Mutations in a minibinder against a Pseudonocardiaceae cupin protein

The target was a quercetin dioxygenase-like cupin family protein from Pseudonocardiaceae.

Target sequence, possibly one domain of the protein: MSELLHHPPAAGGPPPKVEILAESPGVAPVPESLVARSILVTLPPGSPGAPPHRHPGPVYAHVVKGAITFELEGAPERVIRAGEAFFEPGGDVIHYKGANHLDDEESALIATMICEPGAPALTLVGDEELAARKHLRAPR

Starting design, a minibinder of 68 residues: MTQLEIFKKFNIPYIQKQKTLEKGLEALDGYKEMFIFAMNGTDEATEEEKEFFKEFEKEVKEWFKENR

Every structure and every statement about binding below comes from computation, and none from experiment.

Trial 1 made K9Y+A38G in the starting design, the first incumbent. Binder Lys9, in helix 1, had formed a salt bridge with target Asp127, while binder Ala38, in helix 2, had touched target Leu122 and shared a backbone hydrogen bond with Ala121. The variant ranked far lower. The model could not place it reliably, so its contacts were unknown. Tyrosine removed a positive charge and glycine tends to destabilize helices, so either mutation could have contributed.

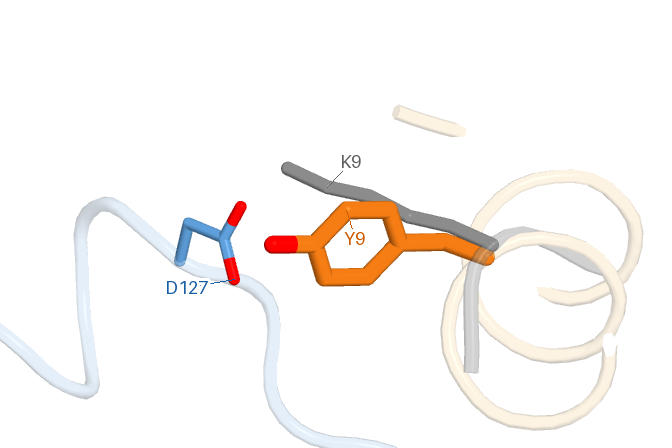
K9Y near target Asp127, with the variant laid onto the earlier design's pose, the old side chain in gray, the new one in orange and the target in blue. Throughout, dashed lines are the polar contacts of just the one model drawn; a bond that most other predictions lack is treated as absent in the text.

Trial 2 tested M34L in helix 2, where the methionine had rested against target Ala50. Computed binding went down, and no dependable binding geometry emerged. Leucine is also hydrophobic, but it is shorter and branched, so the reach or flexibility of methionine may have mattered beside this target loop.

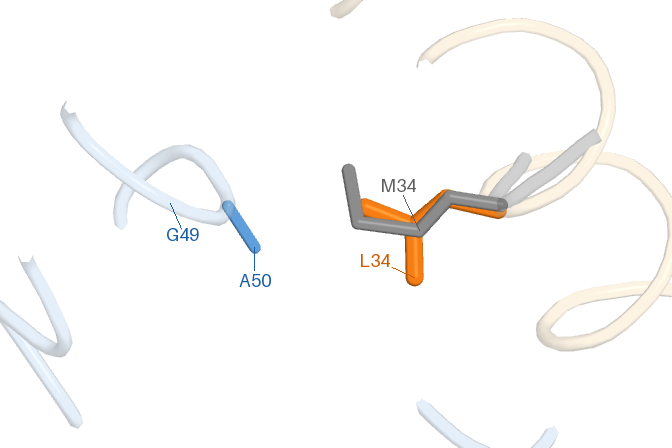
M34L with target Gly49 and Ala50.

In trial 3, F37L replaced a helix 2 ring that had lain against target Arg37 and the strand residue Ile39. The result was a poorer predicted binder. The leucine only grazed Arg37 and no longer reached Ile39. Binder Phe7 also lost target Pro51, and binder Tyr14 lost target Gly46. A broad ring probably spanned the two target side chains better than leucine could.

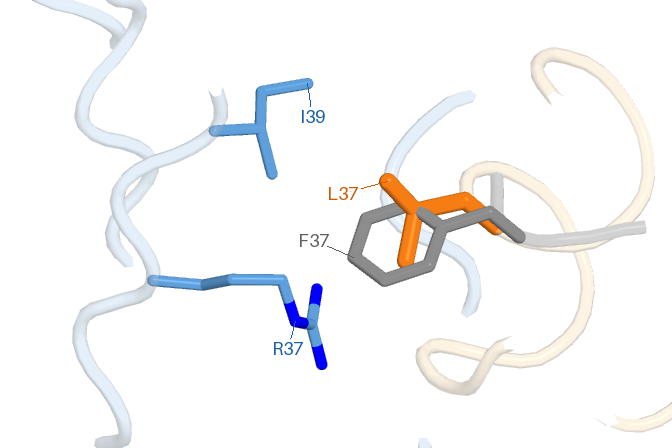
F37L with target Arg37 and Ile39.

Trial 4 changed the binder's salt-bridge partner for target Asp127 on its own, with K9W. The mutation was predicted to be deleterious, and the variant's placement on the target was uncertain. Together with trial 1, this suggested that an aromatic side chain could not stand in for a positive charge next to the aspartate.

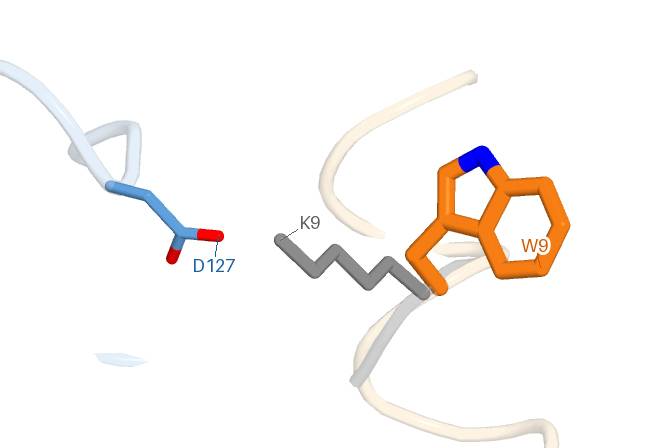
K9W with target Asp127.

Trial 5 introduced F7L in helix 1, where the phenylalanine had contacted target Pro51 and Leu124. The variant ranked far higher and became the incumbent. Leu7 kept both contacts. Elsewhere, binder Tyr31 gained a hydrogen bond to the backbone of target Gly49, and binder Phe35 reached target Leu124. The smaller side chain may have let helix 2 settle closer to the target while still covering the same nonpolar patch.

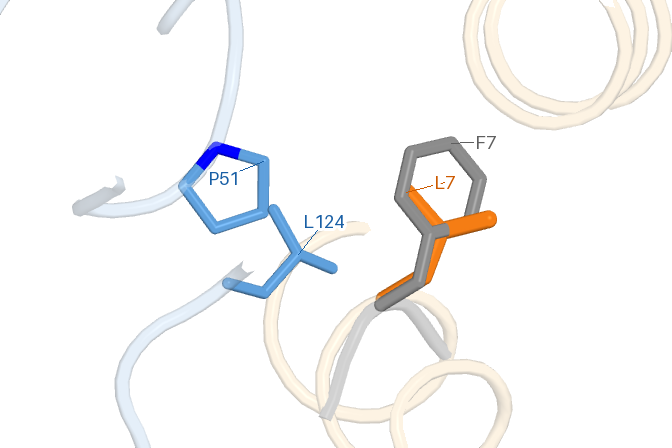
F7L with target Pro51 and Leu124.

Trial 6 added F10L to the design now carrying Leu7. Binder Phe10, in helix 1, had lain across target Pro48, Ala50, Pro51 and Pro52. Computed binding went down sharply. Of those residues, Leu10 kept only Pro51. Binder Ile6 lost target Val125, Leu7 lost target Pro51 and Tyr14 lost its hydrogen bond to target Pro45, although binder Lys9 and Met34 gained contacts. Aromatic faces stack well against proline rings, and leucine probably could not cover this proline-rich loop.

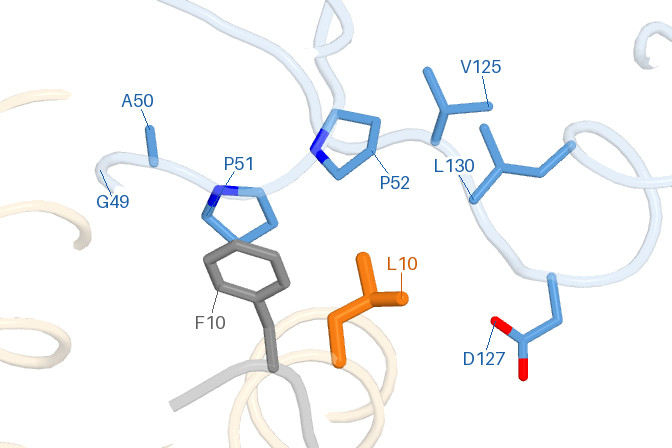
F10L with the target loop from Gly49 to Pro52, along with Val125, Asp127 and Leu130.

Trial 7 combined L7K+F37Y. Binder Leu7 had touched target Pro51 and Leu124, and binder Phe37 had touched target Arg37 and Ile39. By the model, the variant was far less likely to bind. Tyr37 kept the contacts of the old ring, whereas Lys7 kept only Leu124. The binder also lost contacts with target Val125 and Pro52, and its Tyr31 hydrogen bond to target Gly49. A charge on a nonpolar patch was a plausible cause, though the added hydroxyl at position 37 could not be ruled out.

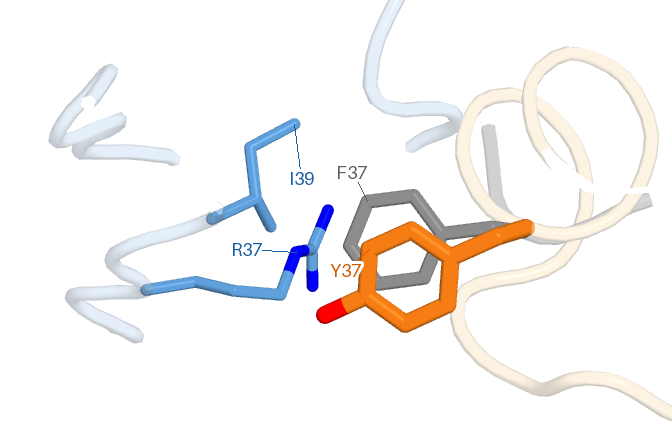
F37Y with target Arg37 and Ile39.

Trial 8 made F35Y+A38L in helix 2. Binder Phe35 had contacted target Leu124, and binder Ala38 had met target Ala121 and Leu122. The pair was predicted to be about neutral and was not carried forward. Leu38 kept the backbone hydrogen bond and reached target Ile39, Met113, Ala121 and Leu122, while Tyr35 made no consistent contact. Binder Met39 gained target Leu124, and binder Phe37 lost target Arg37. The wider hydrophobic contact at position 38 may have offset the losses, or both mutations may have mattered little.

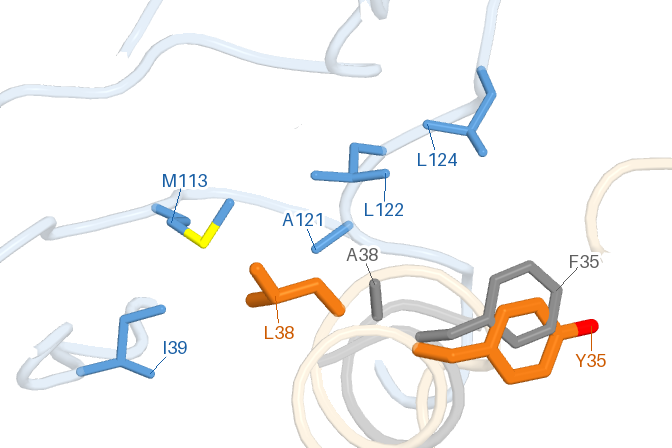
F35Y+A38L with target Ile39, Met113, Ala121, Leu122 and Leu124.

Trial 9 made N11Y+Y14F in helix 1. Binder Asn11 had made no lasting contact, while binder Tyr14 had lain along target Gly46, Ser47 and Pro48 and hydrogen-bonded to the backbone of Pro45. Computed binding went up, and the variant, which still carried Leu7, became the incumbent. Tyr11 sat against target Pro48 and Pro51 and hydrogen-bonded to the backbone of Gly49, while Phe14 kept only Pro48. Binder Tyr31 lost its own bond to Gly49, Leu7 lost target Pro51 and Phe37 lost target Arg37. A new ring on the proline-rich loop may have outweighed these losses, but neither mutation was tested alone.

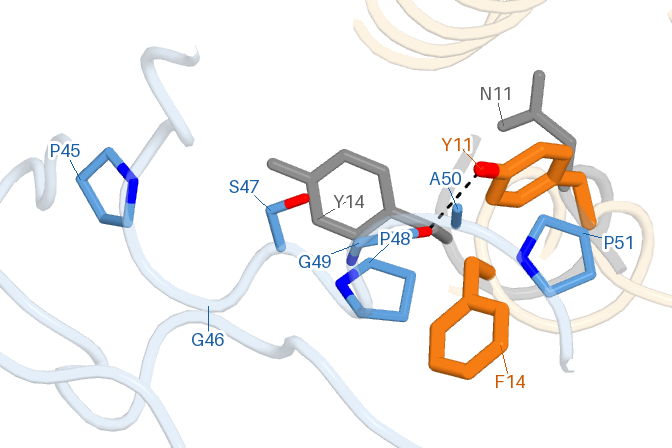
N11Y+Y14F with the target loop from Pro45 to Pro51.

In trial 10, F14I+A38F changed a binder ring that had touched target Pro48 and the alanine beside target Ala121 and Leu122. The variant was a much poorer predicted binder. Ile14 still touched Pro48, but binder Tyr11 no longer did. Phe38 kept the backbone hydrogen bond and reached the same target residues as Leu38 had in trial 8. The contacts did not readily explain so large a drop. Crowding at position 38 and a β-branched residue in helix 1 were both possible causes.

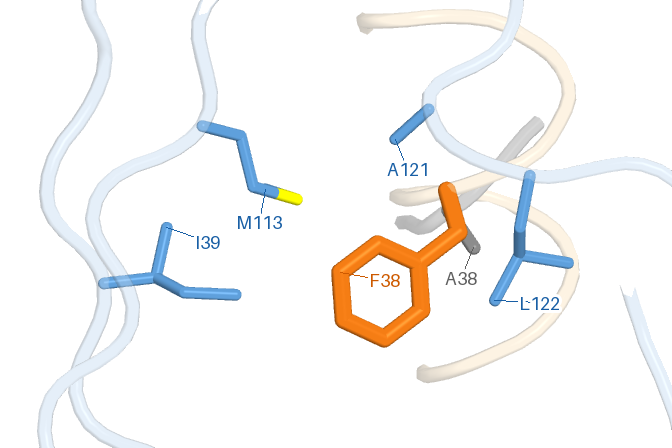
A38F with target Ile39, Met113, Ala121 and Leu122.

Trial 11 tested I6L+M39F. Binder Ile6, in helix 1, had covered target Leu124, Val125 and Gly126, and binder Met39, in helix 2, had touched target Pro120 and Leu122. The variant ranked lower. Leu6 lost Val125 and Phe39 lost Pro120, while binder Lys9, Met34 and Phe35 lost their packing against target Asp127, Ala50 and Leu124, respectively. Both replacements were hydrophobic, so side-chain shape probably mattered at one or both positions.

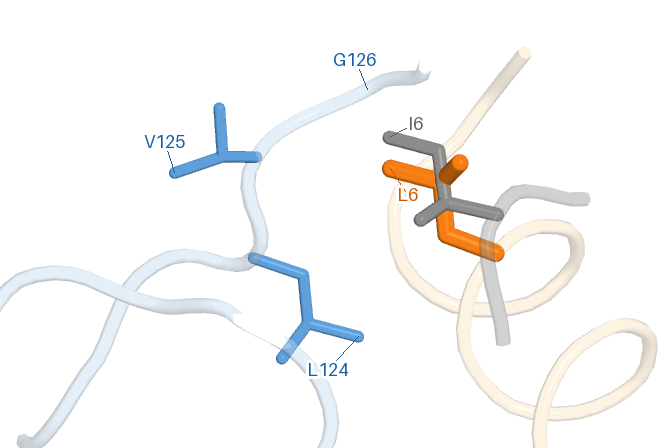
I6L with target Leu124, Val125 and Gly126.

Trial 12 introduced F14R+M39Y, where binder Phe14 had contacted target Pro48 and binder Met39 had contacted target Pro120 and Leu122. The pair was predicted to be strongly deleterious. Arg14 stayed against Pro48, and Tyr39 kept Pro120 but lost Leu122. This small change in contacts hardly accounted for the outcome. Both mutations put more polar groups beside nonpolar target residues, which may have carried a desolvation cost.

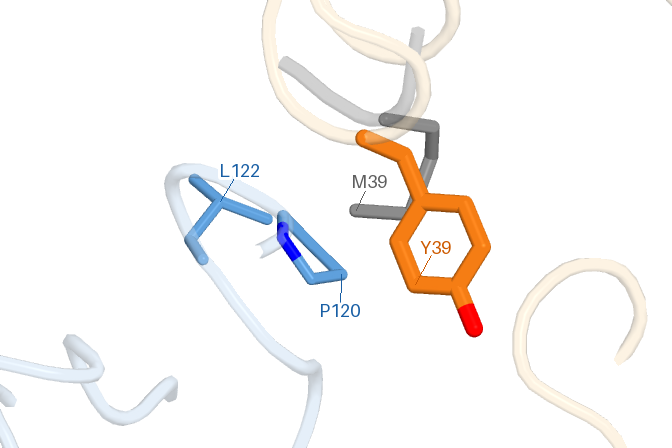
M39Y with target Pro120 and Leu122.

Trial 13 made F10S+M34K. Binder Phe10 had spanned target Pro48, Ala50, Pro51 and Pro52, and binder Met34 had also touched Ala50. Computed binding fell steeply. Ser10 reached only Pro51, while Lys34 moved to target Val41 and hydrogen-bonded to the backbone of Thr42. Binder Phe14 gained target Pro44, Gly46 and Ser47, but binder Lys9 and Phe35 lost packing contacts. Loss of the ring at position 10 would fit trial 6, though the lysine may have added to the damage.

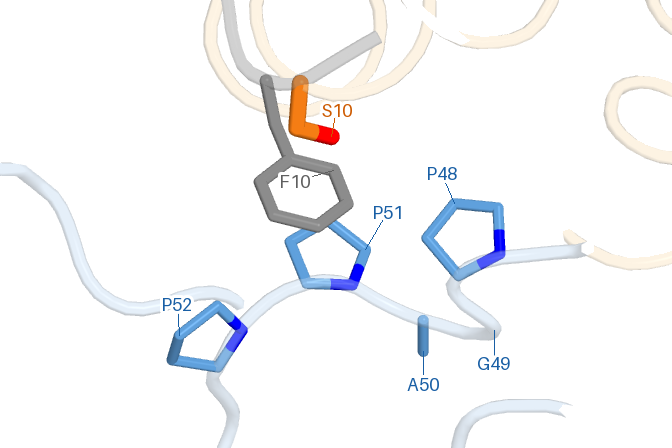
F10S with the target loop from Pro48 to Pro52.

Trial 14 used F10M alone to replace the same ring on the target's proline-rich loop. The variant ranked far below the incumbent. Like leucine and serine before it, methionine touched only target Pro51. Binder Ile6, Leu7 and Lys9 also lost their packing against target Val125, Leu124 and Asp127, respectively. Hydrophobicity alone appeared insufficient here, and the flat ring may have helped to seat the neighboring part of helix 1.

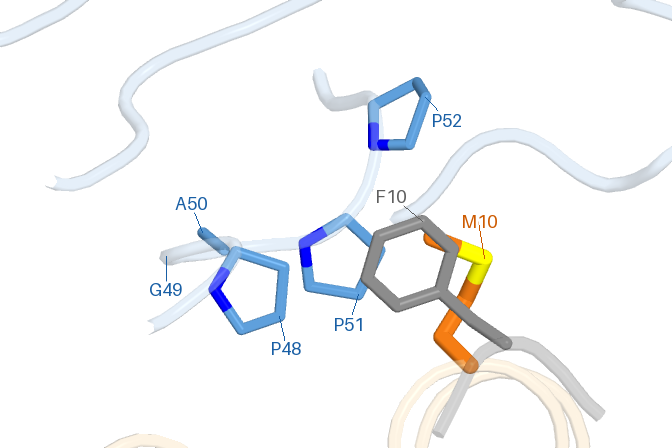
F10M with the target loop from Pro48 to Pro52.

Trial 15 combined Q3Y+Y31L. Binder Gln3, early in helix 1, had touched target Thr123 and Leu124 and hydrogen-bonded to the Leu124 backbone. Binder Tyr31, in helix 2, had only brushed target Pro48. The model made this variant less likely to bind. Tyr3 touched Leu124 without the hydrogen bond or the Thr123 contact, and Leu31 had no persistent partner. Helix 1 gained contacts with target Pro44, Gly46 and Pro51 but lost others with Pro52, Val125 and Asp127. The missing hydrogen bond was a plausible cause, although the two mutations were not separated.

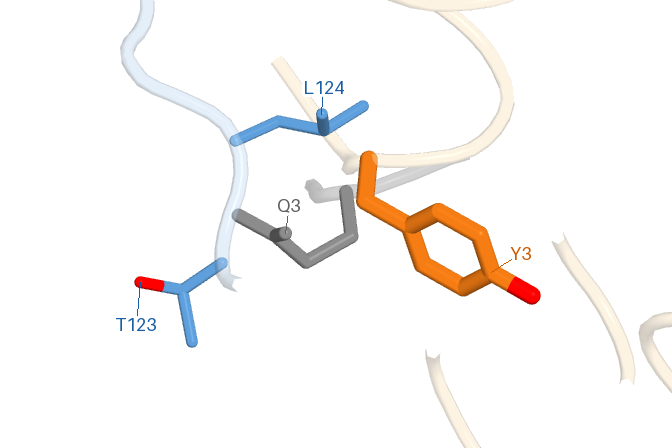
Q3Y with target Thr123 and Leu124.

In trial 16, Q3G removed the side chain that had engaged target Thr123 and Leu124. This gave a far poorer predicted binder. Gly3 made only marginal contact with Leu124. Binder Ile6, Leu7 and Lys9 lost packing along target Leu124 to Asp127, while Leu7 and Phe14 gained contacts on the proline-rich loop. The glutamine probably held this end of helix 1 in place, and glycine may also have frayed the helix.

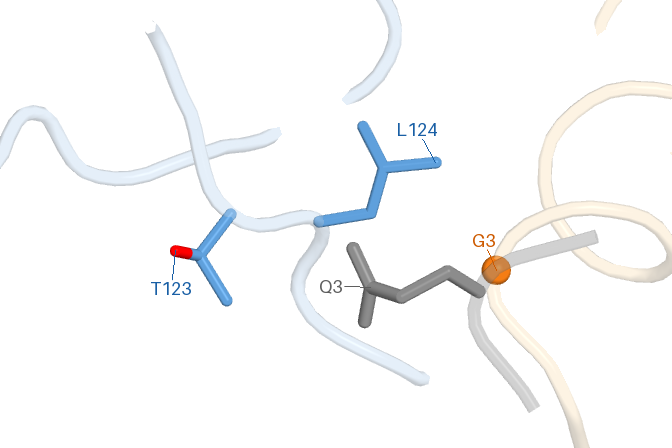
Q3G with target Thr123 and Leu124.

Trial 17 tested Q3L+F14W. Binder Gln3 had touched target Thr123 and hydrogen-bonded to Leu124, and binder Phe14 had touched only target Pro48. Computed binding went down by a large margin. Trp14 spread over target Pro44, Gly46, Ser47 and Pro48 and hydrogen-bonded to the Gly46 backbone, and binder Tyr31 gained hydrogen bonds to target Ser47 and Gly49. However, Leu3 touched Leu124 without a hydrogen bond, binder Ile6 lost target Leu124 and Val125, and binder Lys9 lost its packing against target Asp127. Gains on one target loop apparently did not make up for losses on the other.

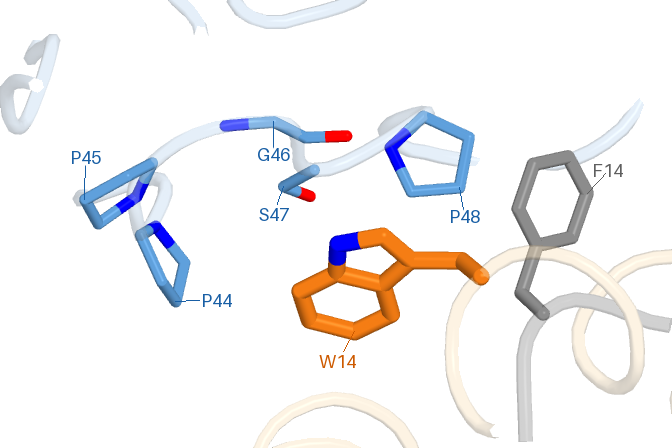
F14W with the target loop from Pro44 to Pro48.

Trial 18 made Q3R, again replacing the glutamine at target Thr123 and Leu124. The variant ranked lower. Arg3 only skimmed Leu124, binder Ile6 lost target Val125 and Gly126, and binder Lys9 lost its packing against target Asp127. Binder Leu7 and Phe14 gained the same contacts as in trial 16. Arginine can donate hydrogen bonds, but it seemed to lack the length or geometry that let glutamine pair with the target backbone.

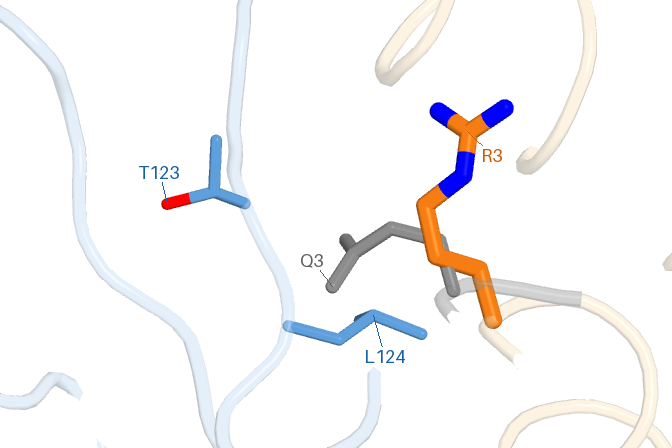
Q3R with target Thr123 and Leu124.

Trial 19 introduced F10L+F35H, changing the binder ring on target Pro48, Ala50, Pro51 and Pro52 and the one on target Leu124. The pair was predicted to be highly deleterious, and the model found no trustworthy arrangement of the complex. F10L alone had caused a large drop in trial 6 and may have been enough here, so the effect of the more polar histidine remained unknown.

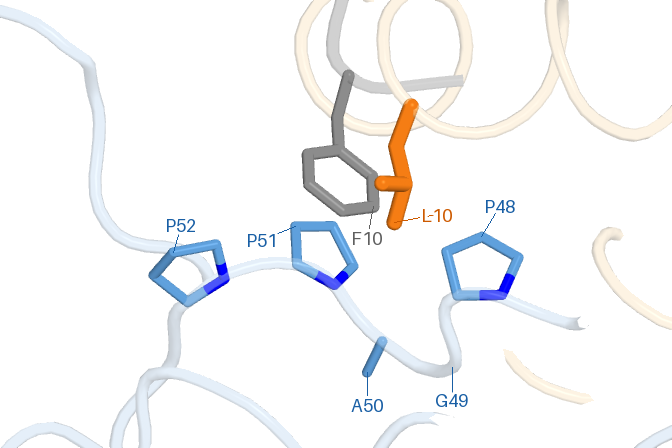
F10L with the target loop from Pro48 to Pro52.

The best design overall was the incumbent from trial 9, carrying F7L+N11Y+Y14F. It ranked far higher than the starting design, and its interface was predicted with confidence.

Final sequence: MTQLEILKKFYIPFIQKQKTLEKGLEALDGYKEMFIFAMNGTDEATEEEKEFFKEFEKEVKEWFKENR

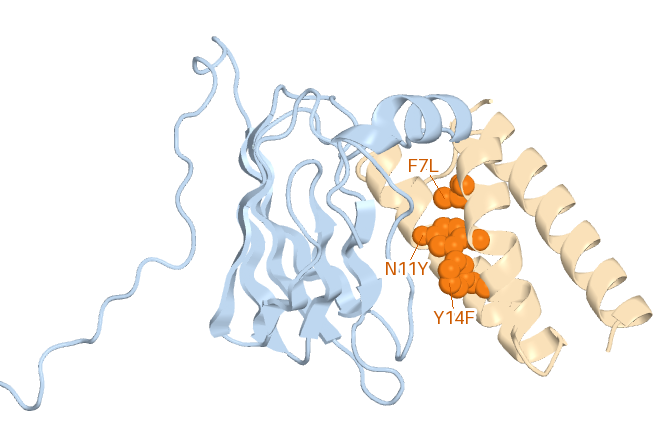
The whole final complex, with the target in pale blue, the binder in pale orange and the side chains changed by F7L+N11Y+Y14F as orange spheres.

The predictions favored a binder that held two stretches of the target at once, the proline-rich loop from Pro48 to Pro52 and the segment from Pro120 to Asp127. On the first, they favored an aromatic ring at binder position 10, where leucine and methionine each ranked far below phenylalanine. Binder Tyr11 and Phe14 were favored as a pair, and methionine was preferred to leucine at position 34. On the second stretch, they favored binder Gln3 for its hydrogen bond to the target backbone, leucine over phenylalanine at position 7, and a positive Lys9 beside target Asp127. Hydrophobic binder residues Ile6, Phe35, Ala38 and Met39 completed that side, although each was changed only alongside another mutation. Binder Phe37 added a ring against target Ile39 and was preferred to leucine.

By the model, the changes to avoid were removing the ring at binder position 10 or 37 and giving up the Gln3 hydrogen bond or the Lys9 salt bridge. Variants that put glycine in a helix or a charge against nonpolar target surface also ranked far lower, though most of that evidence came from paired mutations. Extra contacts around target Pro44 to Ser47 did not rescue predicted binding in any variant that loosened its hold on target Leu124 to Asp127.